Target, Signal peptide-containing protein: MRFIFLFISAISIQCYAASEAMELHYCETVKKAASGVMDARQHEVPAKELHDIANHLEEQQAKKLYQELIKSAYSSKLFEDPLIKSKAVENFQTTWHEQCLAKELAKNI

Starting minibinder: VDKLEKRIIRKRALIRVIKNIVELVQIIMPRNGKPDTKKIEKLKKKLYKLLLKKFEEEEEEEEEEEEA

Modelled complex:
């Protein structure tokens, strides 16, 4: 009886950790996507080039995410100082990462 | 010098965007249904082909400007 309860508890903990790890991996990918888009913005890649790339996406969730990332990043100020450019990239990716984590963890509750 | 450096930085930024898009699609596709590795391979080939064509056009323009 005691060993059965321990197995059940261990199985539940492992399932929860595996599901959380998958959502952390997804949100890490969203973070990377955001950093790349703002990096392109701060280095004056034309928005049309990023939209052209996004328009080749057939996966609607990815297309929508990139369209939103591009719109948000290109509404932001273009900074001249390389250190401030790096800070803008870091802040942008952190914002999108935290938003992703909040949405994904709320789904599991 | 600044012009060439800016072009290199922009090319690197575009390569990064494509790498991150492919990684994102690889994660999203299983979450929304059955993964389709053929679609992912088609996407990779299409995006890298687009980028290579764009880079080749820029190099040809630079060579024409230098000859003039």
């Amino acid at each position: 009886m005691r060993f059965i309860f321990l197995f059940i508890s261990a199985i539940s903990i492992q399932c929860y950790a595996a599901s959380e790890a998958m959502e952390l991996h997804y949100c890490e990918t969203v973070k990377k996507a955001a950093s790349g888009v703002m990096d392109a913005r701060q280095h004056e890649v034309p928005a049309k080039e990023l939209h052209d790339i996004a328009n080749h996406l057939e996966e609607q969730q990815a297309k929508k995410l990139y369209q939103e990332l591009i719109k948000s990043a290109y509404s932001s100020k273009l900074f001249e100082d390389p250190l401030i450019k790096s800070k803008a990239v870091e802040n942008f990716q952190t914002t999108w990462h935290e938003q992703c984590l909040a949405k994904e963890l709320a789904k599991n509750i | 010098v600044d012009k060439l450096e800016k072009r290199i930085i922009r090319k690197r930024a575009l390569i990064r965007v494509i790498k991150n898009i492919v990684e994102l699609v690889q994660i999203i596709m299983p979450r929304n249904g059955k993964p389709d590795t053929k679609k992912i391979e088609k996407l990779k080939k299409k995006l890298y082909k687009l980028l290579l064509k764009k880079f080749e056009e820029e190099e040809e323009e630079e060579e024409e400007e230098e000859e003039a």

All structures and binding effects here were predicted by a model rather than measured, and experiments might show something different.

## Variant 1

Introducing p.Val17Lys/p.Ile27Pro into the starting binder, the initial template, made predicted affinity far lower. Binder Val17 had rested against target Leu50, and binder Ile27 against target His25 and Tyr26. The variant could not be placed reliably on the target, so its contacts were unknown. A charge at a nonpolar contact and a proline within the first helix were both plausible causes. The template was retained.

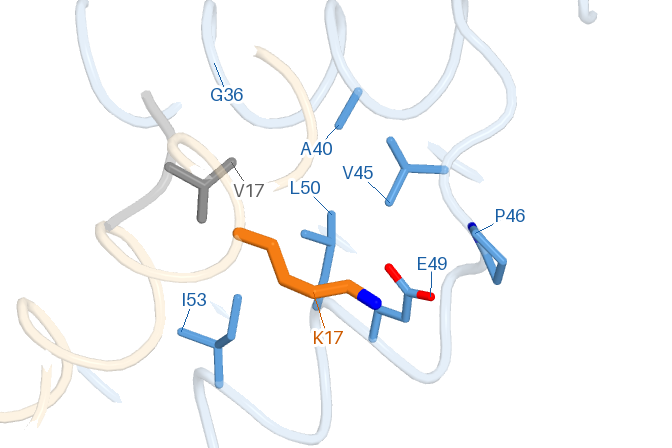
Binder p.Val17Lys overlaid on the template's pose, with the old side chain in gray, the new one in orange and target residues, including Val45, Leu50 and Ile53, in blue. These views use one predicted model apiece and draw its polar contacts as dashes; a bond that most other predictions lack is treated as absent in the text.

## Variant 2

With p.Ile18Asn/p.Ile28Phe, predicted affinity was essentially unchanged, and the template stayed. Binder Asn18 only grazed target Ile53, against which isoleucine had packed. Binder Phe28 kept the same partners as its predecessor, target Tyr26, Glu59, Gln61 and Ala62, suggesting that this site had room for an aromatic ring.

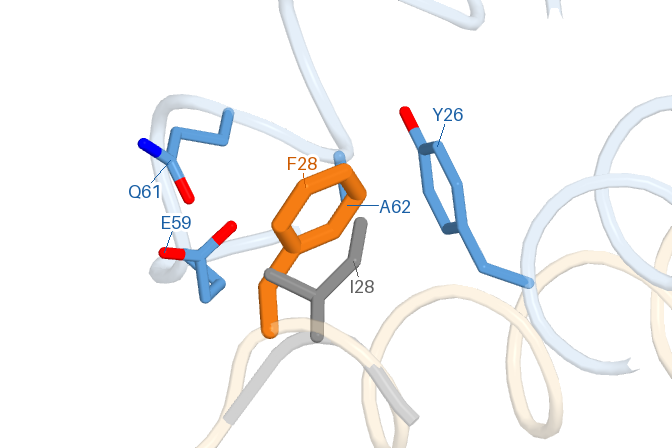
Binder p.Ile28Phe beside target Tyr26, Glu59, Gln61 and Ala62.

## Variant 3

The variant p.Lys6Thr/p.Arg10Leu/p.Ile27Phe/p.Lys46Arg matched the template in silico and was not adopted. Binder Thr6 lost a marginal contact with target Glu44, while binder Leu10 and Phe27 added target Glu49 and Thr29, respectively. Binder Arg46 formed a hydrogen bond to the backbone of target His56 and a salt bridge with target Glu58. These additions brought no net benefit.

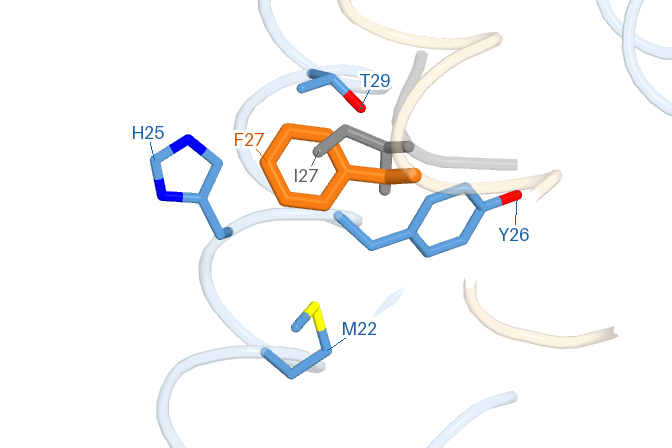
Binder p.Ile27Phe with target Met22, His25, Tyr26 and Thr29.

## Variant 4

The pair p.Ile21Met/p.Lys54Arg was predicted to leave binding about the same. The flexible binder Met21 preserved contacts with target Ile53, Leu57 and Tyr66 and extended to target Ala54. Binder Arg54 formed a salt bridge with target Glu49, which lysine had scarcely reached. Both conservative substitutions appeared tolerated, but neither was carried forward.

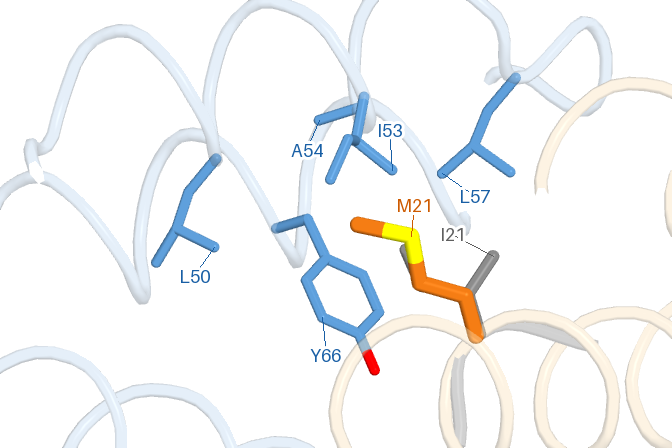
Binder p.Ile21Met among target Ile53, Ala54, Leu57 and Tyr66.

## Variant 5

The variant p.Pro30Val/p.Asp36Ser outperformed the template in silico by a wide margin and replaced it. Binder Pro30 had made no stable target contact, whereas Val30 packed against target Met22. Nearby, binder Ile27 gained target Met22 and Thr29, and binder Arg31 gained a salt bridge with target Glu23.

Proline lacks the amide hydrogen needed for helical hydrogen bonding, so valine may have steadied the end of the first helix while adding a nonpolar contact. Binder loop position 36 had no lasting target contact before or after, although its contribution could not be separated.

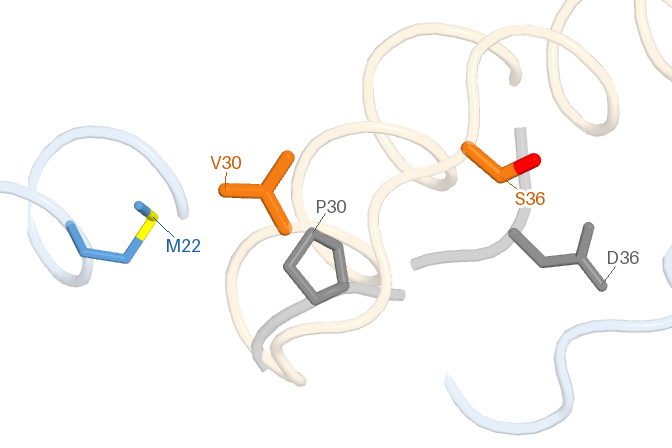
Binder p.Pro30Val/p.Asp36Ser, shown with target Met22.

## Variant 6

Predicted affinity was much lower for p.Arg10Glu/p.Leu47Val/p.Leu50Arg/p.Glu58Val, which was discarded. Binder Glu10 kept target Val45 but also lay against target Glu44, bringing two acids together. In the binder's second helix, Val47 and Arg50 both lost the contacts their leucines had made with target Ile53, although Arg50 hydrogen-bonded to target His56. Binder position 58 remained unengaged. Charge repulsion and lost nonpolar packing may both have contributed.

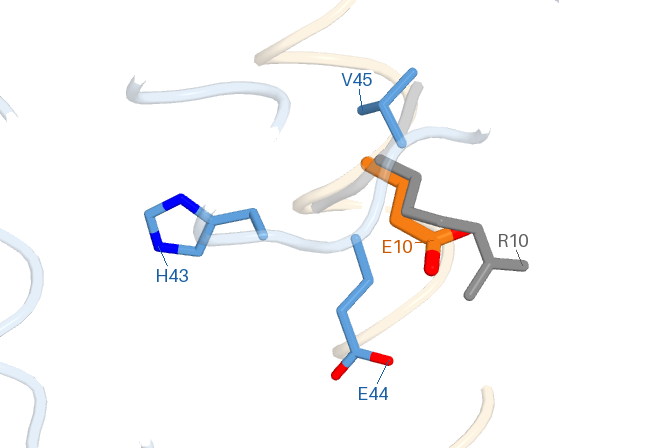
Binder p.Arg10Glu near target His43, Glu44 and Val45.

## Variant 7

By the model, p.Arg10Lys/p.Leu14Ala/p.Arg16Phe was about as likely to bind as the template, which was kept. Binder Lys10 held a positive charge beside target Glu44 and Val45, while the small binder Ala14 nearly lost touch with the latter. Binder Phe16 stayed against target Gly36 but gave up a hydrogen bond to target Ser35 and a salt bridge with target Asp39. Those polar contacts appeared dispensable in this combination.

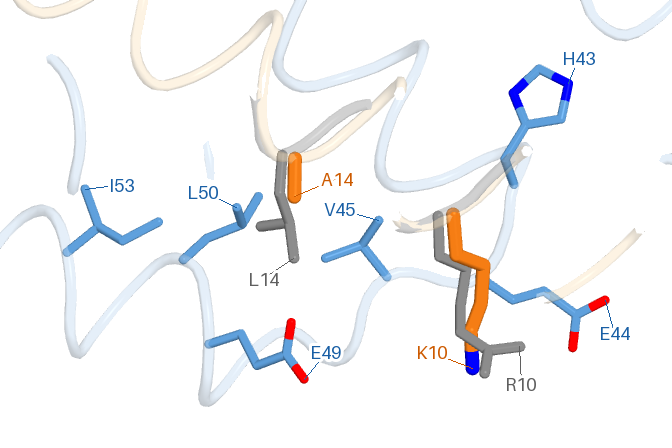
Binder p.Arg10Lys/p.Leu14Ala with target Glu44, Val45 and Glu49.

## Variant 8

Little changed in predicted affinity with p.Ile27Met/p.Lys54Gln, and the template stood. Binder Met27 covered target Met22, His25, Tyr26 and Thr29, as isoleucine had. Binder Gln54 exchanged salt bridges with target Glu49 and Asp52 for a hydrogen bond to the backbone of target Glu49, suggesting that this position did not require a positive charge.

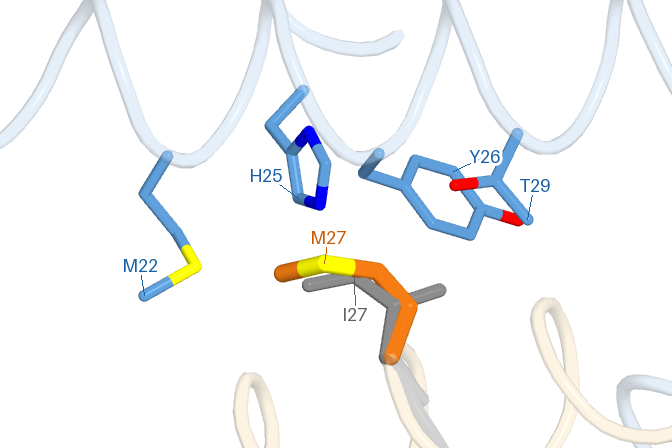
Binder p.Ile27Met beside target Met22, His25, Tyr26 and Thr29.

## Variant 9

The combination p.Glu23Asp/p.Leu24Ile/p.Leu47Ala/p.Lys54Met was predicted to impair binding and was dropped. The shorter binder Asp23 no longer formed a salt bridge with target Lys32. Binder Ile24, branched closer to the backbone than leucine, lost target Ala62, Leu65 and Tyr66 and gained target Tyr26 and Val30. Binder Ala47 lost target Ile53, and binder Met54 lost target Glu49 and Asp52. With losses on both binder helices, no single substitution could be held responsible.

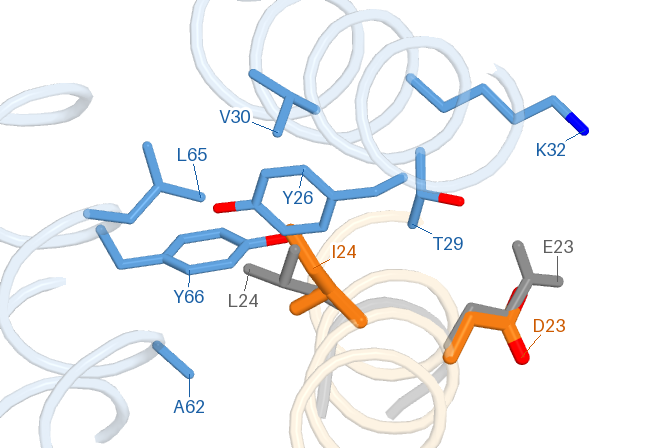
Binder p.Glu23Asp/p.Leu24Ile with target Tyr26, Thr29, Lys32, Leu65 and Tyr66.

## Variant 10

The variant p.Ile9Ala/p.Leu14Phe/p.Glu23Thr/p.Leu24Phe underperformed in silico, leaving the template in place. Binder Ala9 still met target His43, and both phenylalanines touched more of the target than the leucines had. However, binder Thr23 lost the salt bridge with target Lys32, binder Arg31 lost that with target Glu23, and the backbone of binder Ile21 lost its hydrogen bond to target Tyr66. The bulky rings may have shifted the helix, but the contacts did not establish a cause.

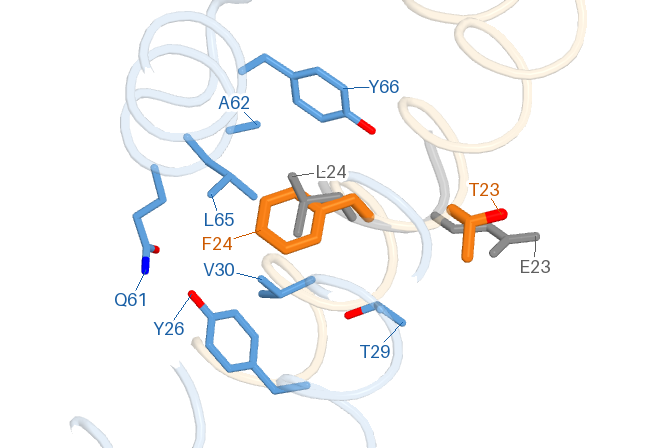
Binder p.Glu23Thr/p.Leu24Phe near target Tyr26, Thr29, Val30 and Tyr66.

## Variant 11

For p.Ile9Met/p.Val17Ile, predicted affinity stayed level, and neither substitution was kept. Binder Met9 retained target His43. Binder Ile17 remained against target Leu50 and also reached target Gly36 and Val37. Set beside the lysine in variant 1, this was consistent with a preference for nonpolar side chains at position 17, although the accompanying proline confounded that comparison.

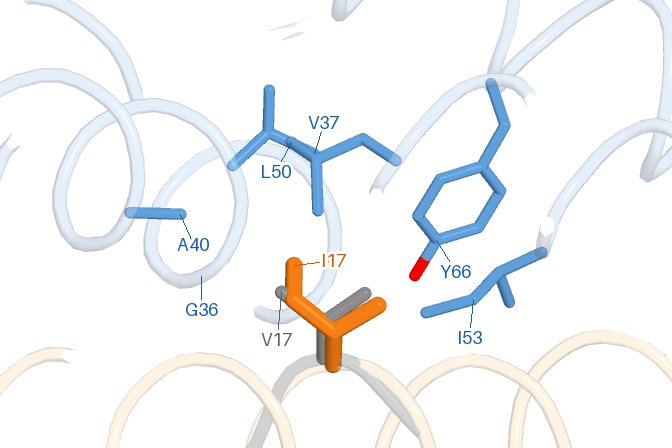
Binder p.Val17Ile among target Gly36, Val37 and Leu50.

## Variant 12

The substitutions p.Glu23Tyr/p.Ile28Trp/p.Lys54Tyr performed on a par with the template in silico and were not adopted. Binder Tyr23 and Tyr54 replaced salt bridges with hydrogen bonds to target His25 and Asp52, respectively. Binder Trp28 lost target Ala62 but hydrogen-bonded to target Gln61. The bridge to target Lys32, also absent in variants 9 and 10, therefore seemed replaceable, at least when other contacts formed.

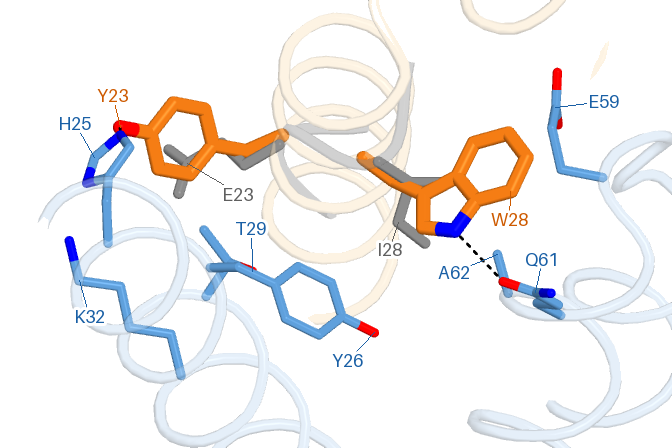
Binder p.Glu23Tyr/p.Ile28Trp with target His25, Tyr26, Lys32 and Gln61.

## Variant 13

With p.Leu14Ile/p.Ile21Leu/p.Leu43His/p.Glu58Gly, the design was far less likely to bind, by the model, and the template was retained. Binder Leu21 lost target Ile53 and the backbone hydrogen bond to target Tyr66. Binder His43 lay against target Glu58, where leucine had packed against target Leu57. Binder Ile14 kept target Val45, and binder Gly58 made no stable contact. Poorer coverage of the target's nonpolar surface was a plausible cause, and glycine may also have loosened the second helix.

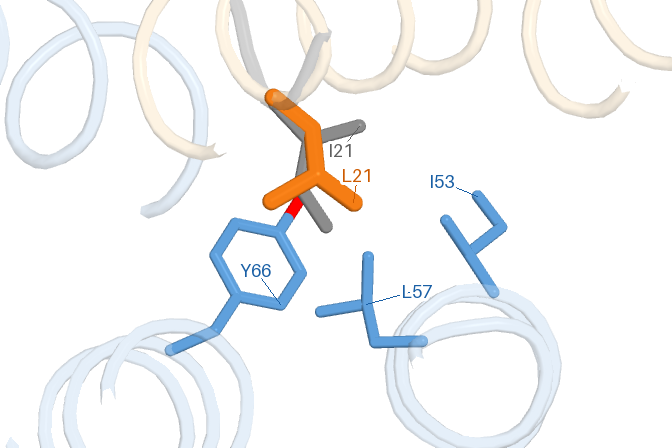
Binder p.Ile21Leu beside target Ile53, Leu57 and Tyr66.

## Variant 14

Predicted affinity was higher with p.Ile28Leu/p.Leu50Val/p.Lys54Ile/p.Glu58Tyr, which became the template. Binder Leu28 kept the partners of isoleucine. Binder Val50 retained target His56 but released target Ile53, which binder Ile54 picked up while losing lysine's salt bridges. Binder Tyr58 packed against and hydrogen-bonded to target Glu49, whereas glutamate had made no lasting contact. Extending the interface along the second helix, and removing an acid near an acidic surface, may explain the gain, although no substitution was tested alone.

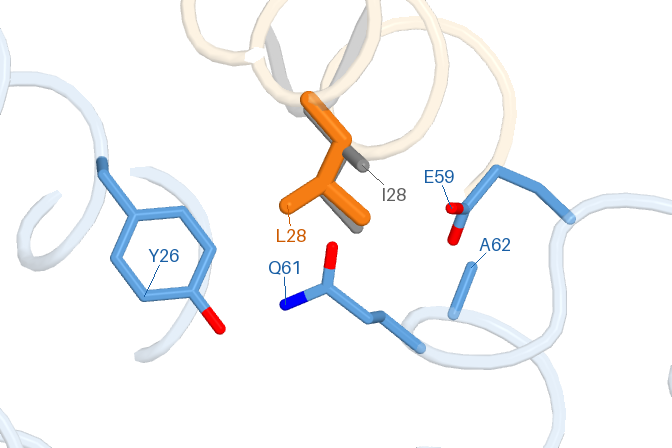
Binder p.Ile28Leu with target Tyr26, Glu59, Gln61 and Ala62.

## Variant 15

The set p.Arg31Met/p.Glu57Lys/p.Glu65Ala had no clear effect on predicted binding and was not carried forward. Binder Met31 stayed against target Met22 and Tyr26 but lost salt bridges with target Glu23 and Glu104. Binder Glu57 had been close to target Glu49, and Lys57 instead lay near target Lys48, exchanging one like-charge pairing for another. Binder position 65 stayed outside the interface.

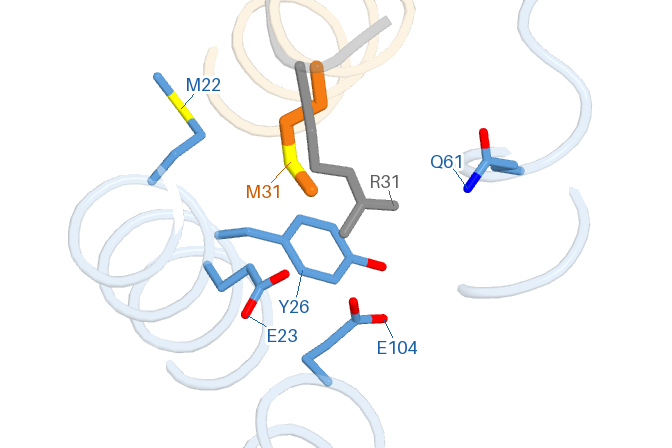
Binder p.Arg31Met near target Met22, Glu23, Tyr26 and Glu104.

## Variant 16

The set p.Asp2Thr/p.Ile8Glu/p.Glu57Lys was predicted to improve binding and was taken as the template. Here binder Lys57 formed a salt bridge with target Glu49, turning a likely repulsion into an attraction. Binder positions 2 and 8 had no stable target contacts before or after. The bridge offered a reasonable explanation, but the same lysine had not formed it in variant 15, so indirect effects of the other substitutions remained possible.

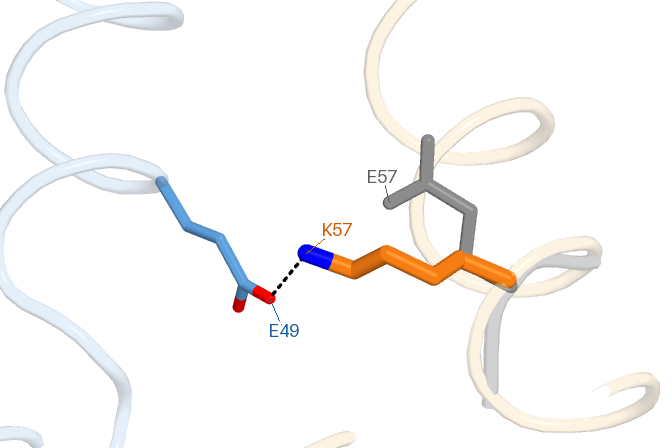
Binder p.Glu57Lys beside target Glu49.

## Variant 17

After p.Leu24Phe/p.Ile27Glu, predicted affinity was about the same, and the template stayed. Binder Phe24 gained target Thr29 and Val30 and lost target Tyr66. Binder Glu27 kept target His25 and exchanged target Tyr26 for Thr29. Phenylalanine at position 24 was thus tolerated in this setting, which cautioned against blaming it alone for the outcome of variant 10.

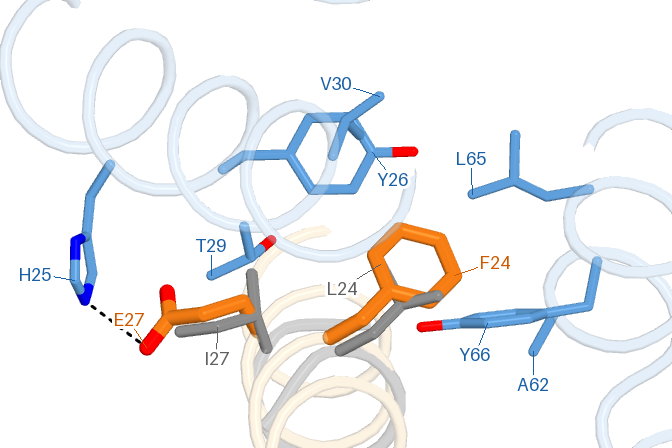
Binder p.Leu24Phe/p.Ile27Glu with target His25, Tyr26, Thr29, Val30 and Tyr66.

## Variant 18

The variant p.Arg10Glu/p.Leu14Glu/p.Leu24Tyr underperformed the template in silico and was set aside. Binder Glu10 lost contact with target Glu44, and binder Glu14 placed a negative charge near target Glu49. Binder Tyr24 packed much as phenylalanine had and added a hydrogen bond to target Tyr26, although binder Leu28 lost target Glu59 and Ala62. As in variant 6, acids facing an acidic part of the target were a plausible liability.

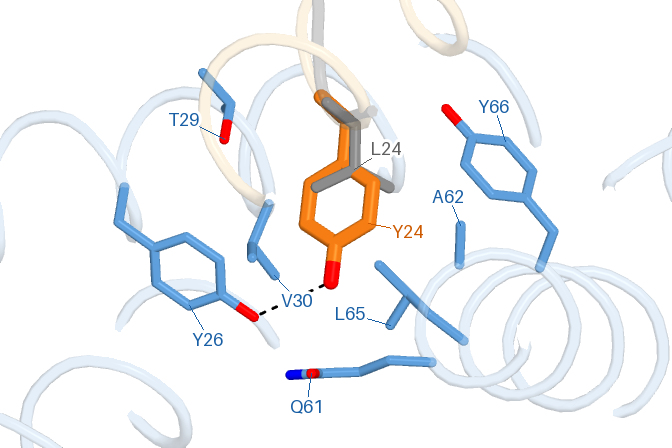
Binder p.Leu24Tyr among target Tyr26, Thr29, Val30, Ala62 and Leu65.

## Resulting design

Variant 16 was the best design overall, with far higher predicted affinity than the start. It combined the substitutions of variants 5, 14 and 16.

Final minibinder: VTKLEKREIRKRALIRVIKNIVELVQILMVRNGKPSTKKIEKLKKKLYKVLLKIFEKYEEEEEEEEEA

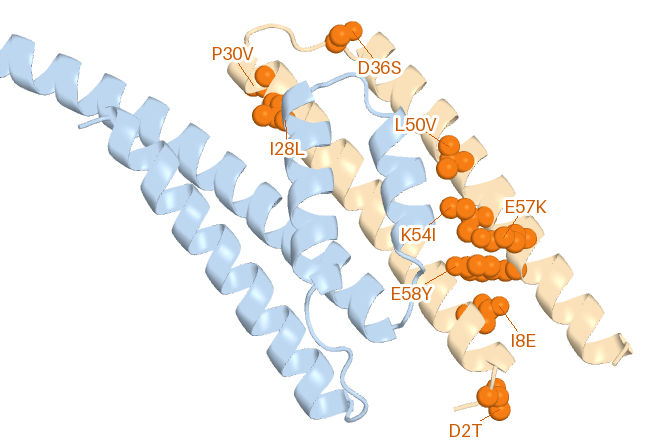
The whole final complex, with the target in pale blue, the binder in pale orange and side chains that differ from the start as orange spheres.

The predictions favored a nonpolar stripe along the binder's first helix: valine or isoleucine at 17 against target Leu50, isoleucine or methionine at 21 against target Leu57 and Tyr66, and leucine at 24 against target Tyr26, Ala62, Leu65 and Tyr66. Binder position 28 accepted aliphatic or aromatic side chains, and 27 was also permissive. Valine in place of proline at 30 accompanied the largest predicted gain. On the binder's second helix, the favored arrangement kept leucines at 43 and 47, with Val50 and Ile54 covering target His56 and Ile53.

Around target Glu44 and Glu49, the predictions favored basic or neutral partners, such as binder Arg10, Lys57 and the hydrogen-bonding Tyr58. Salt bridges from binder positions 16, 23, 31 and 54 appeared replaceable in some combinations. The binder features to avoid, each inferred from variants with several substitutions, were acids at 10 or 14, lysine at 17, proline or glycine within the helices, and side chains at 21, 24, 43 or 47 that gave up packing against target Ile53, Leu57 or Leu65.